User: The target is a PEGA domain-containing protein from Nitrospinaceae, possibly just one domain of it, and the binder is a nanobody.

Target sequence: MQYIQVKYPERRQVLMDDVEVGFTRDREGKECVLEIPEGSHTIRLGGLHDFLPLAQDVDLSQTSRDNPQRLEFIPATDRIPAP

Starting nanobody: QVQLVESGGGSVQAGGSLRLSCAASGNIRSINVVGWFRQAPGKEREGVAALALFNGRTYYADSVKGRFTVSLDNAKNTVYLQMNSLKPEDTALYYCAARTFFSREGLDDPSEYQYWGQGTQVTVSA

Modelled complex:
Amino acid sequence: MQYIQVKYPERRQVLMDDVEVGFTRDREGKECVLEIPEGSHTIRLGGLHDFLPLAQDVDLSQTSRDNPQRLEFIPATDRIPAP
Amino acid sequence: QVQLVESGGGSVQAGGSLRLSCAASGNIRSINVVGWFRQAPGKEREGVAALALFNGRTYYADSVKGRFTVSLDNAKNTVYLQMNSLKPEDTALYYCAARTFFSREGLDDPSEYQYWGQGTQVTVSA
């Protein structure tokens, strides 16, 4: 079992290989640490496609809840529809 | 697979300028960050600058801020490092590296980068 922390200024759904795995933030606005399988995965956010980059790849091994793989999405200046 | 090839190194006197190039080929759409690193003899590899490809945002080590500029030529799939006001302490083997993910953390951490060039030597004499 591996761990990621997906940073985004709003609470957004996190998708791993198009499967819901949790959220960027809890309902109190605190950043979440998510459990996902080991190996290569594509990470993106759900909902409106108003973030960049549109997707990111990670290859997970040797992570822990205290030392997750960290990655970040940022709001786009112009909103971009999903492909 | 991504291949990175650096060029543009050479010798210059202090106060001079050089521009390094990092030409990328292969599956370049999978890359979110290009970083520049350098390694002087007997020292550890250190982060110099980074460029987030999706928005053009740049990041610099404090030691090079105001002197070095990173830029991208999308048409040539090439990232440049413009180095101005060079100092003898800038002497090093310079590497470009690529990372598949974006985080503001670890931009200067070589272990976070998946693809590396072979390096180009920069020598700055007093």

Numbering runs sequentially along each chain, with no antibody scheme. Where is the site?

Advisor: It spans the target's strand residues around Gln56, Asp57 and Gln69 to Glu72, plus loop residues including Leu52, Pro53 and Ile74. All structures and binding outcomes here are computed, not measured. Each mutant changes the nanobody and is compared with the incumbent, the best design so far.

User: Thr100 in CDR3 lies against the target's Asp57 and hydrogen-bonds to its backbone. Does Thr100Val send binding up, down, or leave it flat?

Advisor: Down, by prediction, and the mutant has no reliable placement on the target. Valine has threonine's shape but a methyl in place of its hydroxyl, so the lost hydrogen bond is the likely cause.

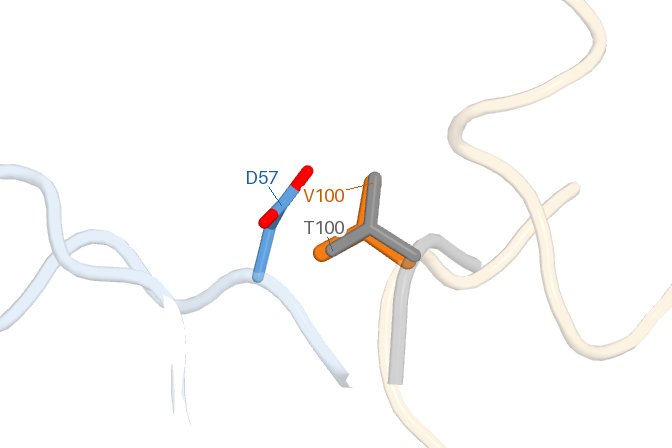
Thr100Val beside Asp57, with the old side chain gray, the new one orange and target residues blue. Each close-up shows one of several predicted models, with close polar atoms joined by dashes; the text goes by what most predictions agree on, which may be fewer bonds.

User: Phe102 in CDR3 rests on the target's Glu72, and its backbone hydrogen-bonds to Gln56 and Glu72. How does Phe102Ser compare?

Advisor: It is predicted to bind more weakly, with an uncertain position. Serine has the same backbone groups, so the ring itself probably matters, burying surface and holding the loop in place.

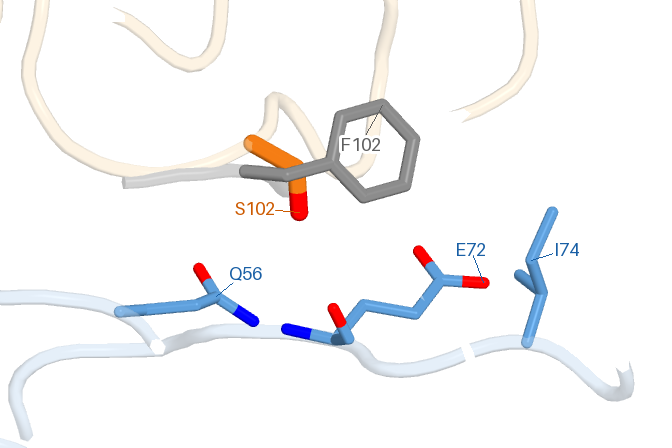
Phe102Ser laid onto the earlier design's pose, with the target's Gln56, Glu72 and Ile74.

User: Phe54 in CDR2 covers the target's Leu52, Pro53 and Ile74. True or false: Phe54Ile changes binding very little.

Advisor: False; predicted binding deteriorates, and no dependable complex emerges. Isoleucine is also hydrophobic, but a shorter, branched side chain may cover this nonpolar patch less well than a flat ring.

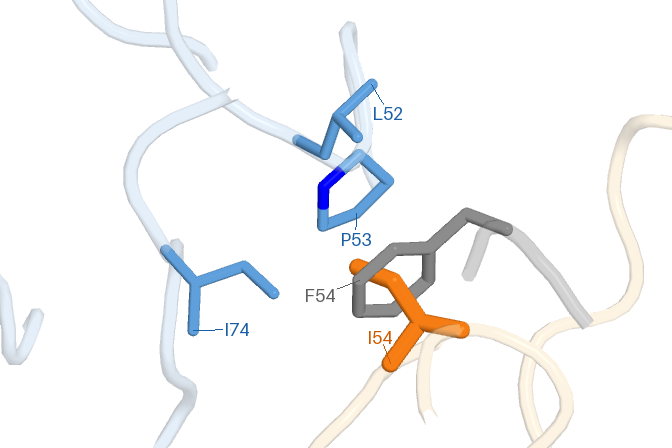
Phe54Ile with the target's Leu52, Pro53 and Ile74.

User: Asn32 in CDR1 sits against the target's Pro53. Is Asn32Trp harmful or helpful?

Advisor: Harmful, the prediction suggests, and the docking becomes unclear. Aromatic rings often stack well on proline, but this spot may suit only a compact, neutral side chain.

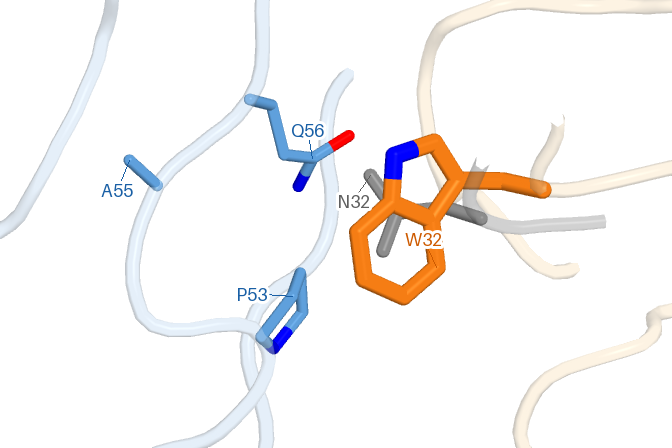
Asn32Trp near the target's Pro53, Ala55 and Gln56.

User: Ser30 in CDR1 only grazes the target's Asp57. Up, down, or flat for Ser30Arg?

Advisor: Up, as modelled, so this becomes the incumbent. Arg30 lies along Asp57 and forms a salt bridge with it, while the binder's Phe102 gains contact with the target's Ile74. Arginine's length and positive charge probably exploit a carboxylate that serine could hardly reach.

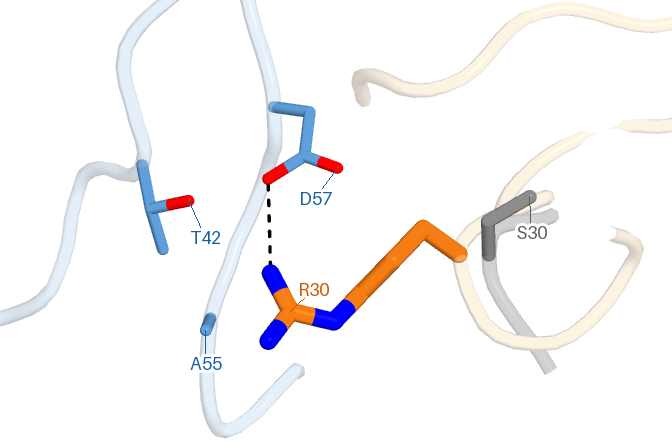
Ser30Arg with the target's Thr42, Ala55 and Asp57.

User: With Arg30 in place, Thr100 still bonds to the backbone of the target's Asp57. How does Thr100Tyr compare?

Advisor: Expected binding is weaker. Tyrosine still touches Asp57, but the hydrogen bond is gone. Its hydroxyl sits at the far end of a ring, so together with valine it suggests a need for a hydroxyl close to the main chain.

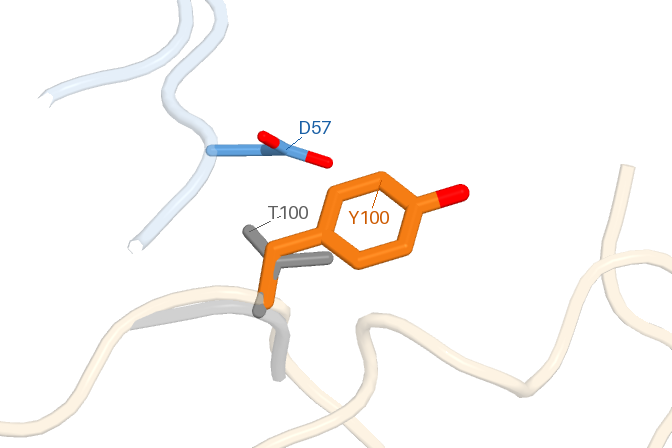
Thr100Tyr beside the target's Asp57.

User: Take Phe54, on the target's Leu52, Pro53 and Ile74. True or false: Phe54Tyr makes little difference.

Advisor: False; computed binding deteriorates sharply, with no trustworthy arrangement of the chains. Only a hydroxyl is added, but it may crowd the patch or be buried without a bonding partner.

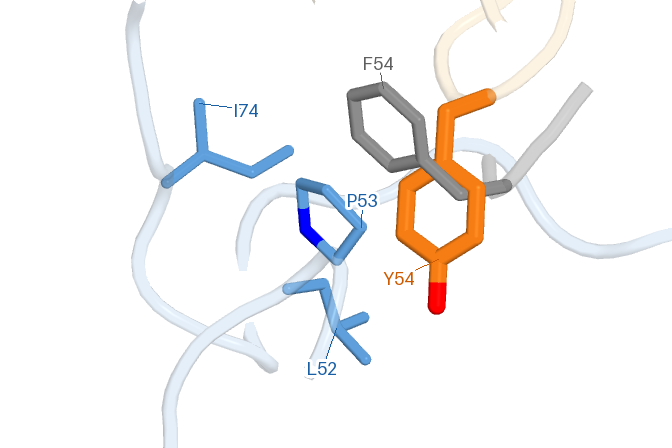
Phe54Tyr with the target's Leu52, Pro53 and Ile74.

User: Phe101 in CDR3 leans on the target's Gln69. Is Phe101Asn harmful or helpful?

Advisor: Helpful, by prediction, and it joins Arg30 in the incumbent. Asn101 only brushes the target's Gln56, Asp57, Val58, Gln69 and Leu71. Elsewhere, the binder's Asn32 gains a hydrogen bond to the Ala55 backbone and its Glu112 gains one to Gln69, though Phe102 loses Ile74. Removing the bulky ring may let these neighbors settle closer.

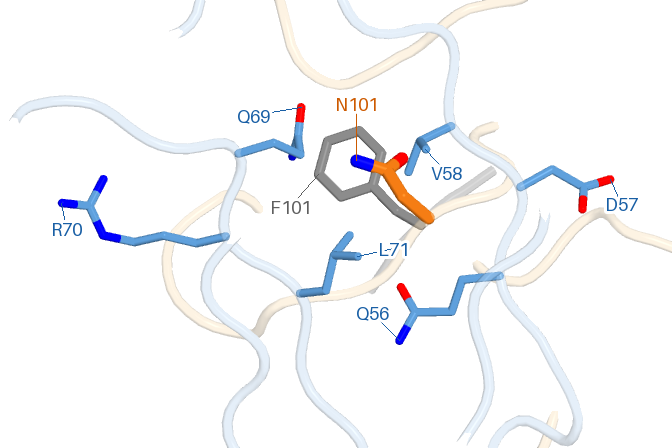
Phe101Asn among the target's Gln56, Asp57, Val58, Gln69, Arg70 and Leu71.

User: Arg104 in CDR3 lies against the target's Glu72, making a salt bridge and a backbone hydrogen bond with it. Up, down, or flat for Arg104Pro?

Advisor: Down, in the model. Proline still touches Glu72, but it has neither a charge nor a backbone NH, and both polar links vanish. Their loss probably contributes.

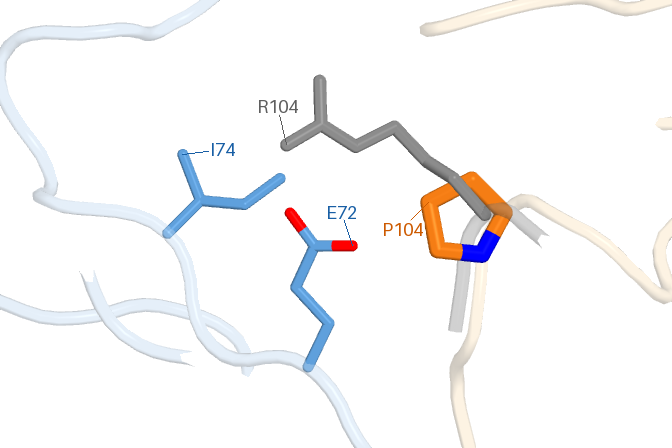
Arg104Pro with the target's Glu72 and Ile74.

User: From the same Arg104, paired with the target's Glu72, how does Arg104Lys compare?

Advisor: It is predicted to bind much more weakly. The backbone hydrogen bond survives, but the salt bridge and side-chain packing do not. Arginine's broad guanidinium group seems to matter beyond its charge. The contacts don't explain why lysine costs more than proline.

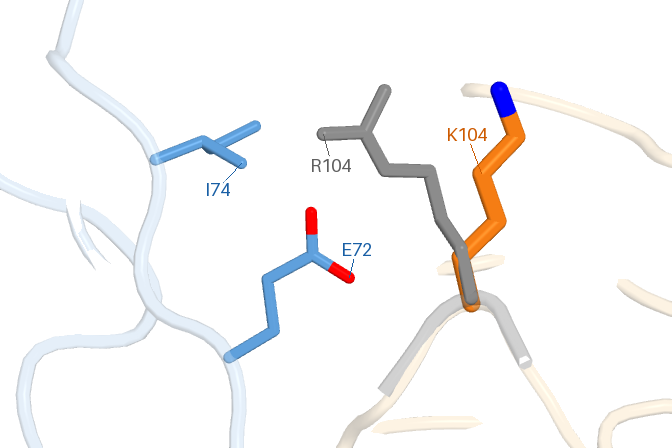
Arg104Lys with the target's Glu72 and Ile74.

User: In the incumbent carrying Asn101, Phe54 touches the target's Leu52 and Pro53. True or false: Phe54Tyr changes binding very little in this background.

Advisor: False; predicted binding again falls steeply, and the placement is unreliable. The repeat suggests the trouble is local, with the hydroxyl unsuited to this patch whichever of the two residues occupies position 101.

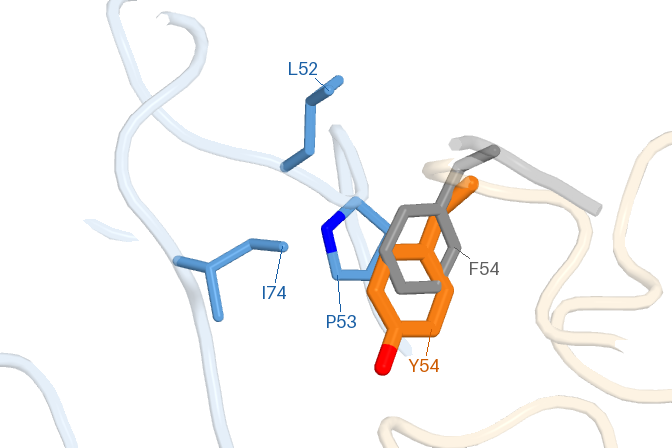
Phe54Tyr overlaid on the earlier design's pose, with the target's Leu52, Pro53 and Ile74.

User: Arg29 in CDR1 has no lasting contact with the target. Is Arg29Ser harmful or helpful?

Advisor: Helpful, as computed, and the incumbent takes it on. Ser29 makes no consistent contact either, so the interface doesn't explain the gain. An effect on the shape or charge of CDR1 is possible.

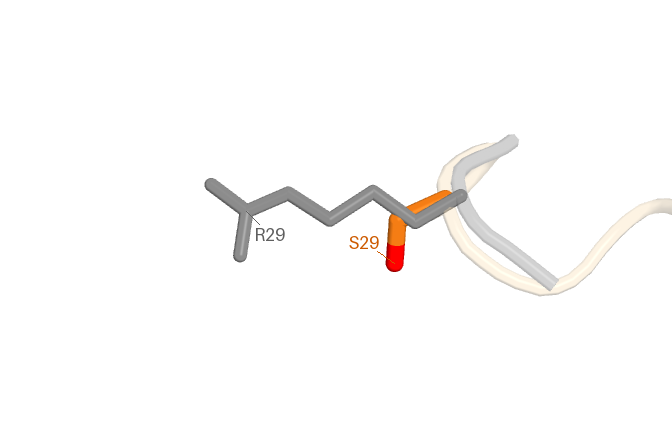
Arg29Ser, with no target residue close enough to draw.

User: Gln114 in CDR3 makes no regular contact with the target. Up, down, or flat for Gln114Lys?

Advisor: Up, by prediction, and it is carried forward. Lys114 forms a salt bridge with the target's Asp59, and the binder's Arg104 gains packing against Glu72. A positive charge here probably recruits an acidic residue that neutral glutamine left unused.

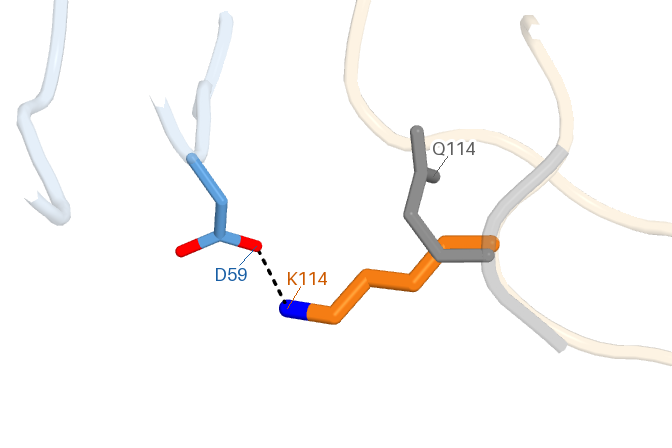
Gln114Lys beside the target's Asp59.

User: Asn32 now touches the target's Pro53 and hydrogen-bonds to the Ala55 backbone. How does Asn32Asp compare?

Advisor: Modelled binding is far weaker, and the mutant finds no convincing position. Aspartate matches asparagine in size but cannot donate a side-chain hydrogen bond, and it brings negative charge toward an acidic surface. With tryptophan also losing, a small neutral amide seems the best fit.

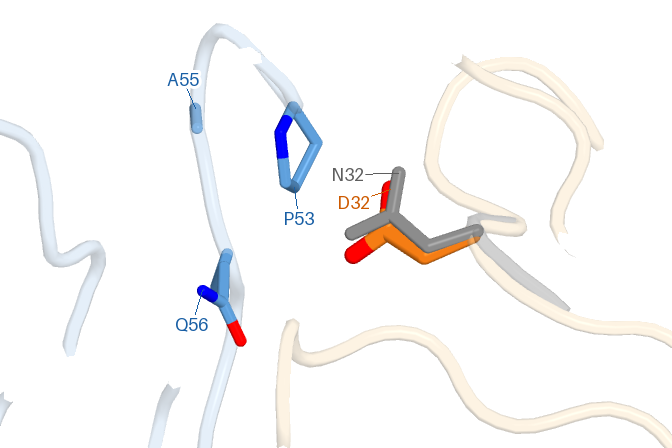
Asn32Asp laid onto the earlier design's pose, near the target's Pro53, Ala55 and Gln56.

User: Glu112 in CDR3 hydrogen-bonds to the target's Gln69. True or false: Glu112Phe changes binding very little.

Advisor: False; expected binding deteriorates. The ring merely skims Gln69, and a hydrogen bond from the binder's Arg30 to the target's Thr42 also disappears. Gln69 appears to prefer a polar partner to a hydrophobic one.

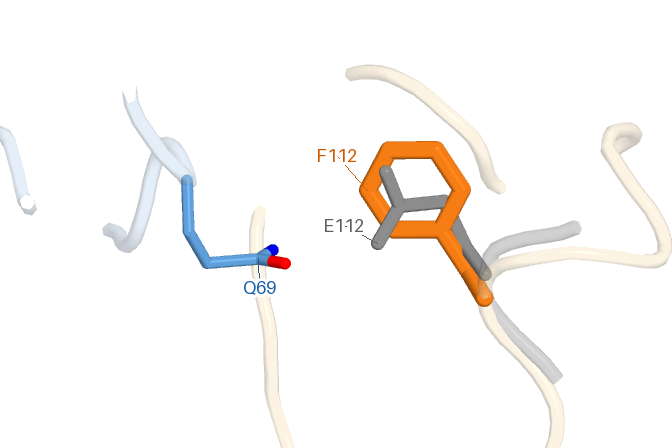
Glu112Phe beside the target's Gln69.

User: Phe102 now rests on the target's Pro53 and Glu72, with backbone bonds to Gln56 and Glu72. Is Phe102His harmful or helpful?

Advisor: Very harmful, the prediction suggests, with no credible binding position. Histidine keeps a flat ring, but a smaller and more polar one. As with serine, the likely loss is the hydrophobic bulk that supports those backbone bonds.

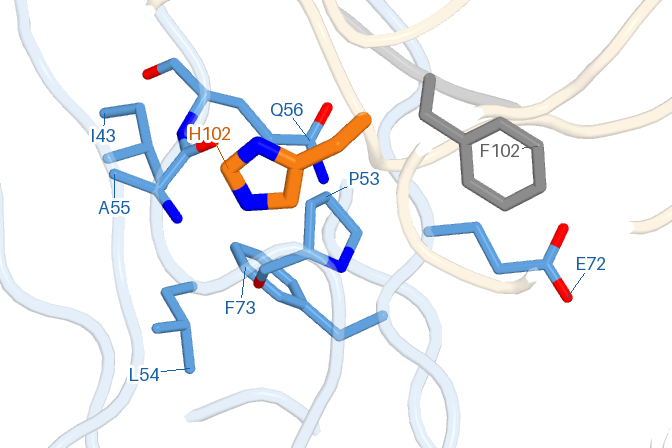
Phe102His overlaid on the earlier design's pose, with target residues including Pro53, Gln56, Glu72 and Phe73.

User: Ala52 in the binder's CDR2 has no persistent contact with the target. Up, down, or flat for Ala52Leu?

Advisor: Up, as computed, and it enters the incumbent. The new leucine also stays clear of the target, and Arg30 loses its hydrogen bond to the target's Thr42, so contacts don't account for the gain. Leucine might brace the loop carrying Phe54, but that is conjecture.

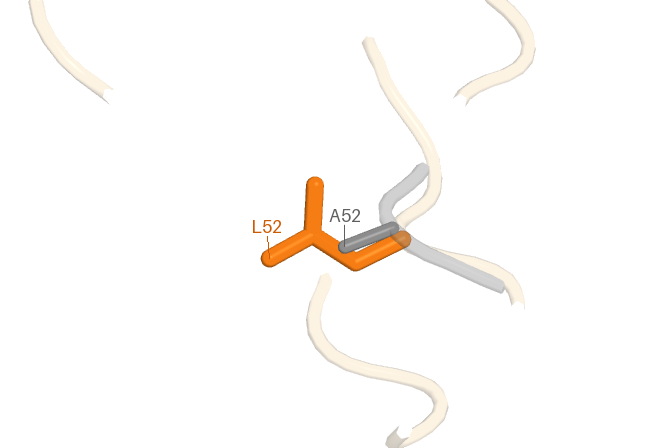
The binder's Ala52Leu, with no target residue near enough to show.

User: Phe102 keeps its packing against the target's Pro53 and Glu72 and its backbone bonds to Gln56 and Glu72. How does Phe102Asn compare?

Advisor: It is predicted to bind far more weakly, and its docking is unresolved. The same swap helps next door at 101, but here serine, histidine and asparagine all lose, pointing to a need for a large nonpolar side chain.

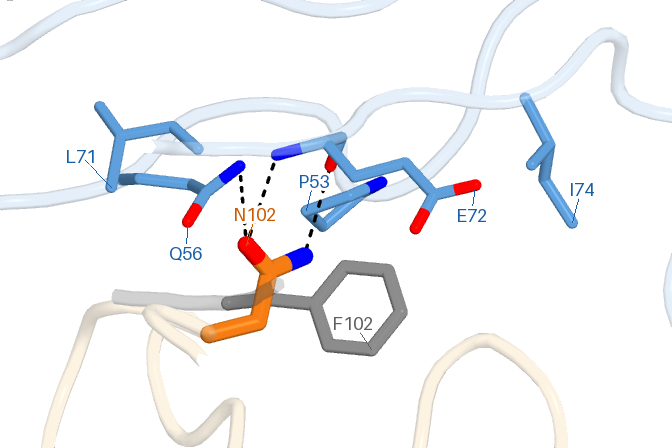
Phe102Asn with the target's Pro53, Gln56, Leu71, Glu72 and Ile74.

User: Phe54 currently spans the target's Leu52, Pro53 and Ile74. True or false: Phe54Val changes binding very little.

Advisor: False; modelled binding deteriorates. Valine keeps Leu52 and Pro53 but misses Ile74. The binder's Asn101 gains a backbone-to-backbone bond with Asp57, while Asn32 loses its bond to Ala55. Alongside isoleucine and tyrosine, this suggests the patch needs phenylalanine's reach without an added polar group.

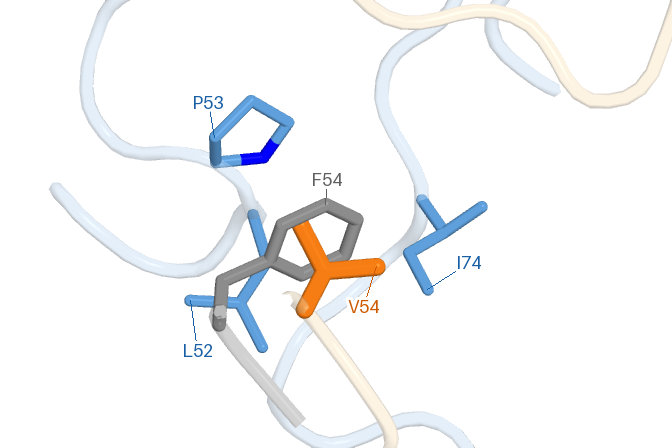
Phe54Val with the target's Leu52, Pro53 and Ile74.

User: Which design comes out best overall?

Advisor: The one carrying Arg29Ser + Ser30Arg + Ala52Leu + Phe101Asn + Gln114Lys. It is predicted to bind far better than the starting nanobody, and its interface is modelled with confidence.

Final sequence: QVQLVESGGGSVQAGGSLRLSCAASGNISRINVVGWFRQAPGKEREGVAALLLFNGRTYYADSVKGRFTVSLDNAKNTVYLQMNSLKPEDTALYYCAARTNFSREGLDDPSEYKYWGQGTQVTVSA

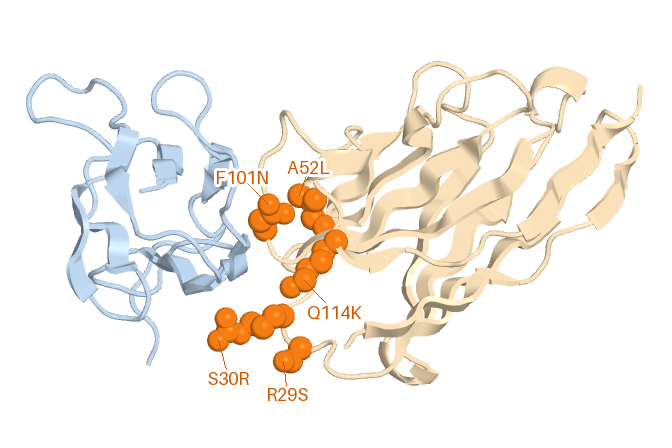
The whole final complex, with the target pale blue, the binder pale orange and side chains that differ from the start as orange spheres.

User: What does this target want from a binder?

Advisor: The predictions favor a hydrophobic center with precisely placed polar contacts around it. The binder's Phe54 covers the target's Leu52, Pro53 and Ile74, while Phe102 rests on Pro53 and Glu72 and bonds through its backbone to Gln56 and Glu72. Both positions prefer phenylalanine to every replacement tried.

The target's acidic residues favor positive partners: Arg30 for Asp57, Lys114 for Asp59, and specifically Arg104 for Glu72. Its exposed backbone favors small polar side chains, with Thr100 at Asp57 and Asn32 at Ala55, and its Gln69 favors a hydrogen-bonding partner such as Glu112. The binder's position 101 does better with asparagine than a bulky ring, and its Ser29 and Leu52 help for reasons the contacts leave open.

The predictions argue against smaller or more polar residues at 54 and 102, bulk or negative charge at 32, losing the short hydroxyl at 100, and a hydrophobic ring at 112. Even conservative-looking swaps deserve caution, since Phe54Tyr, Arg104Lys and Asn32Asp each bring a large predicted loss.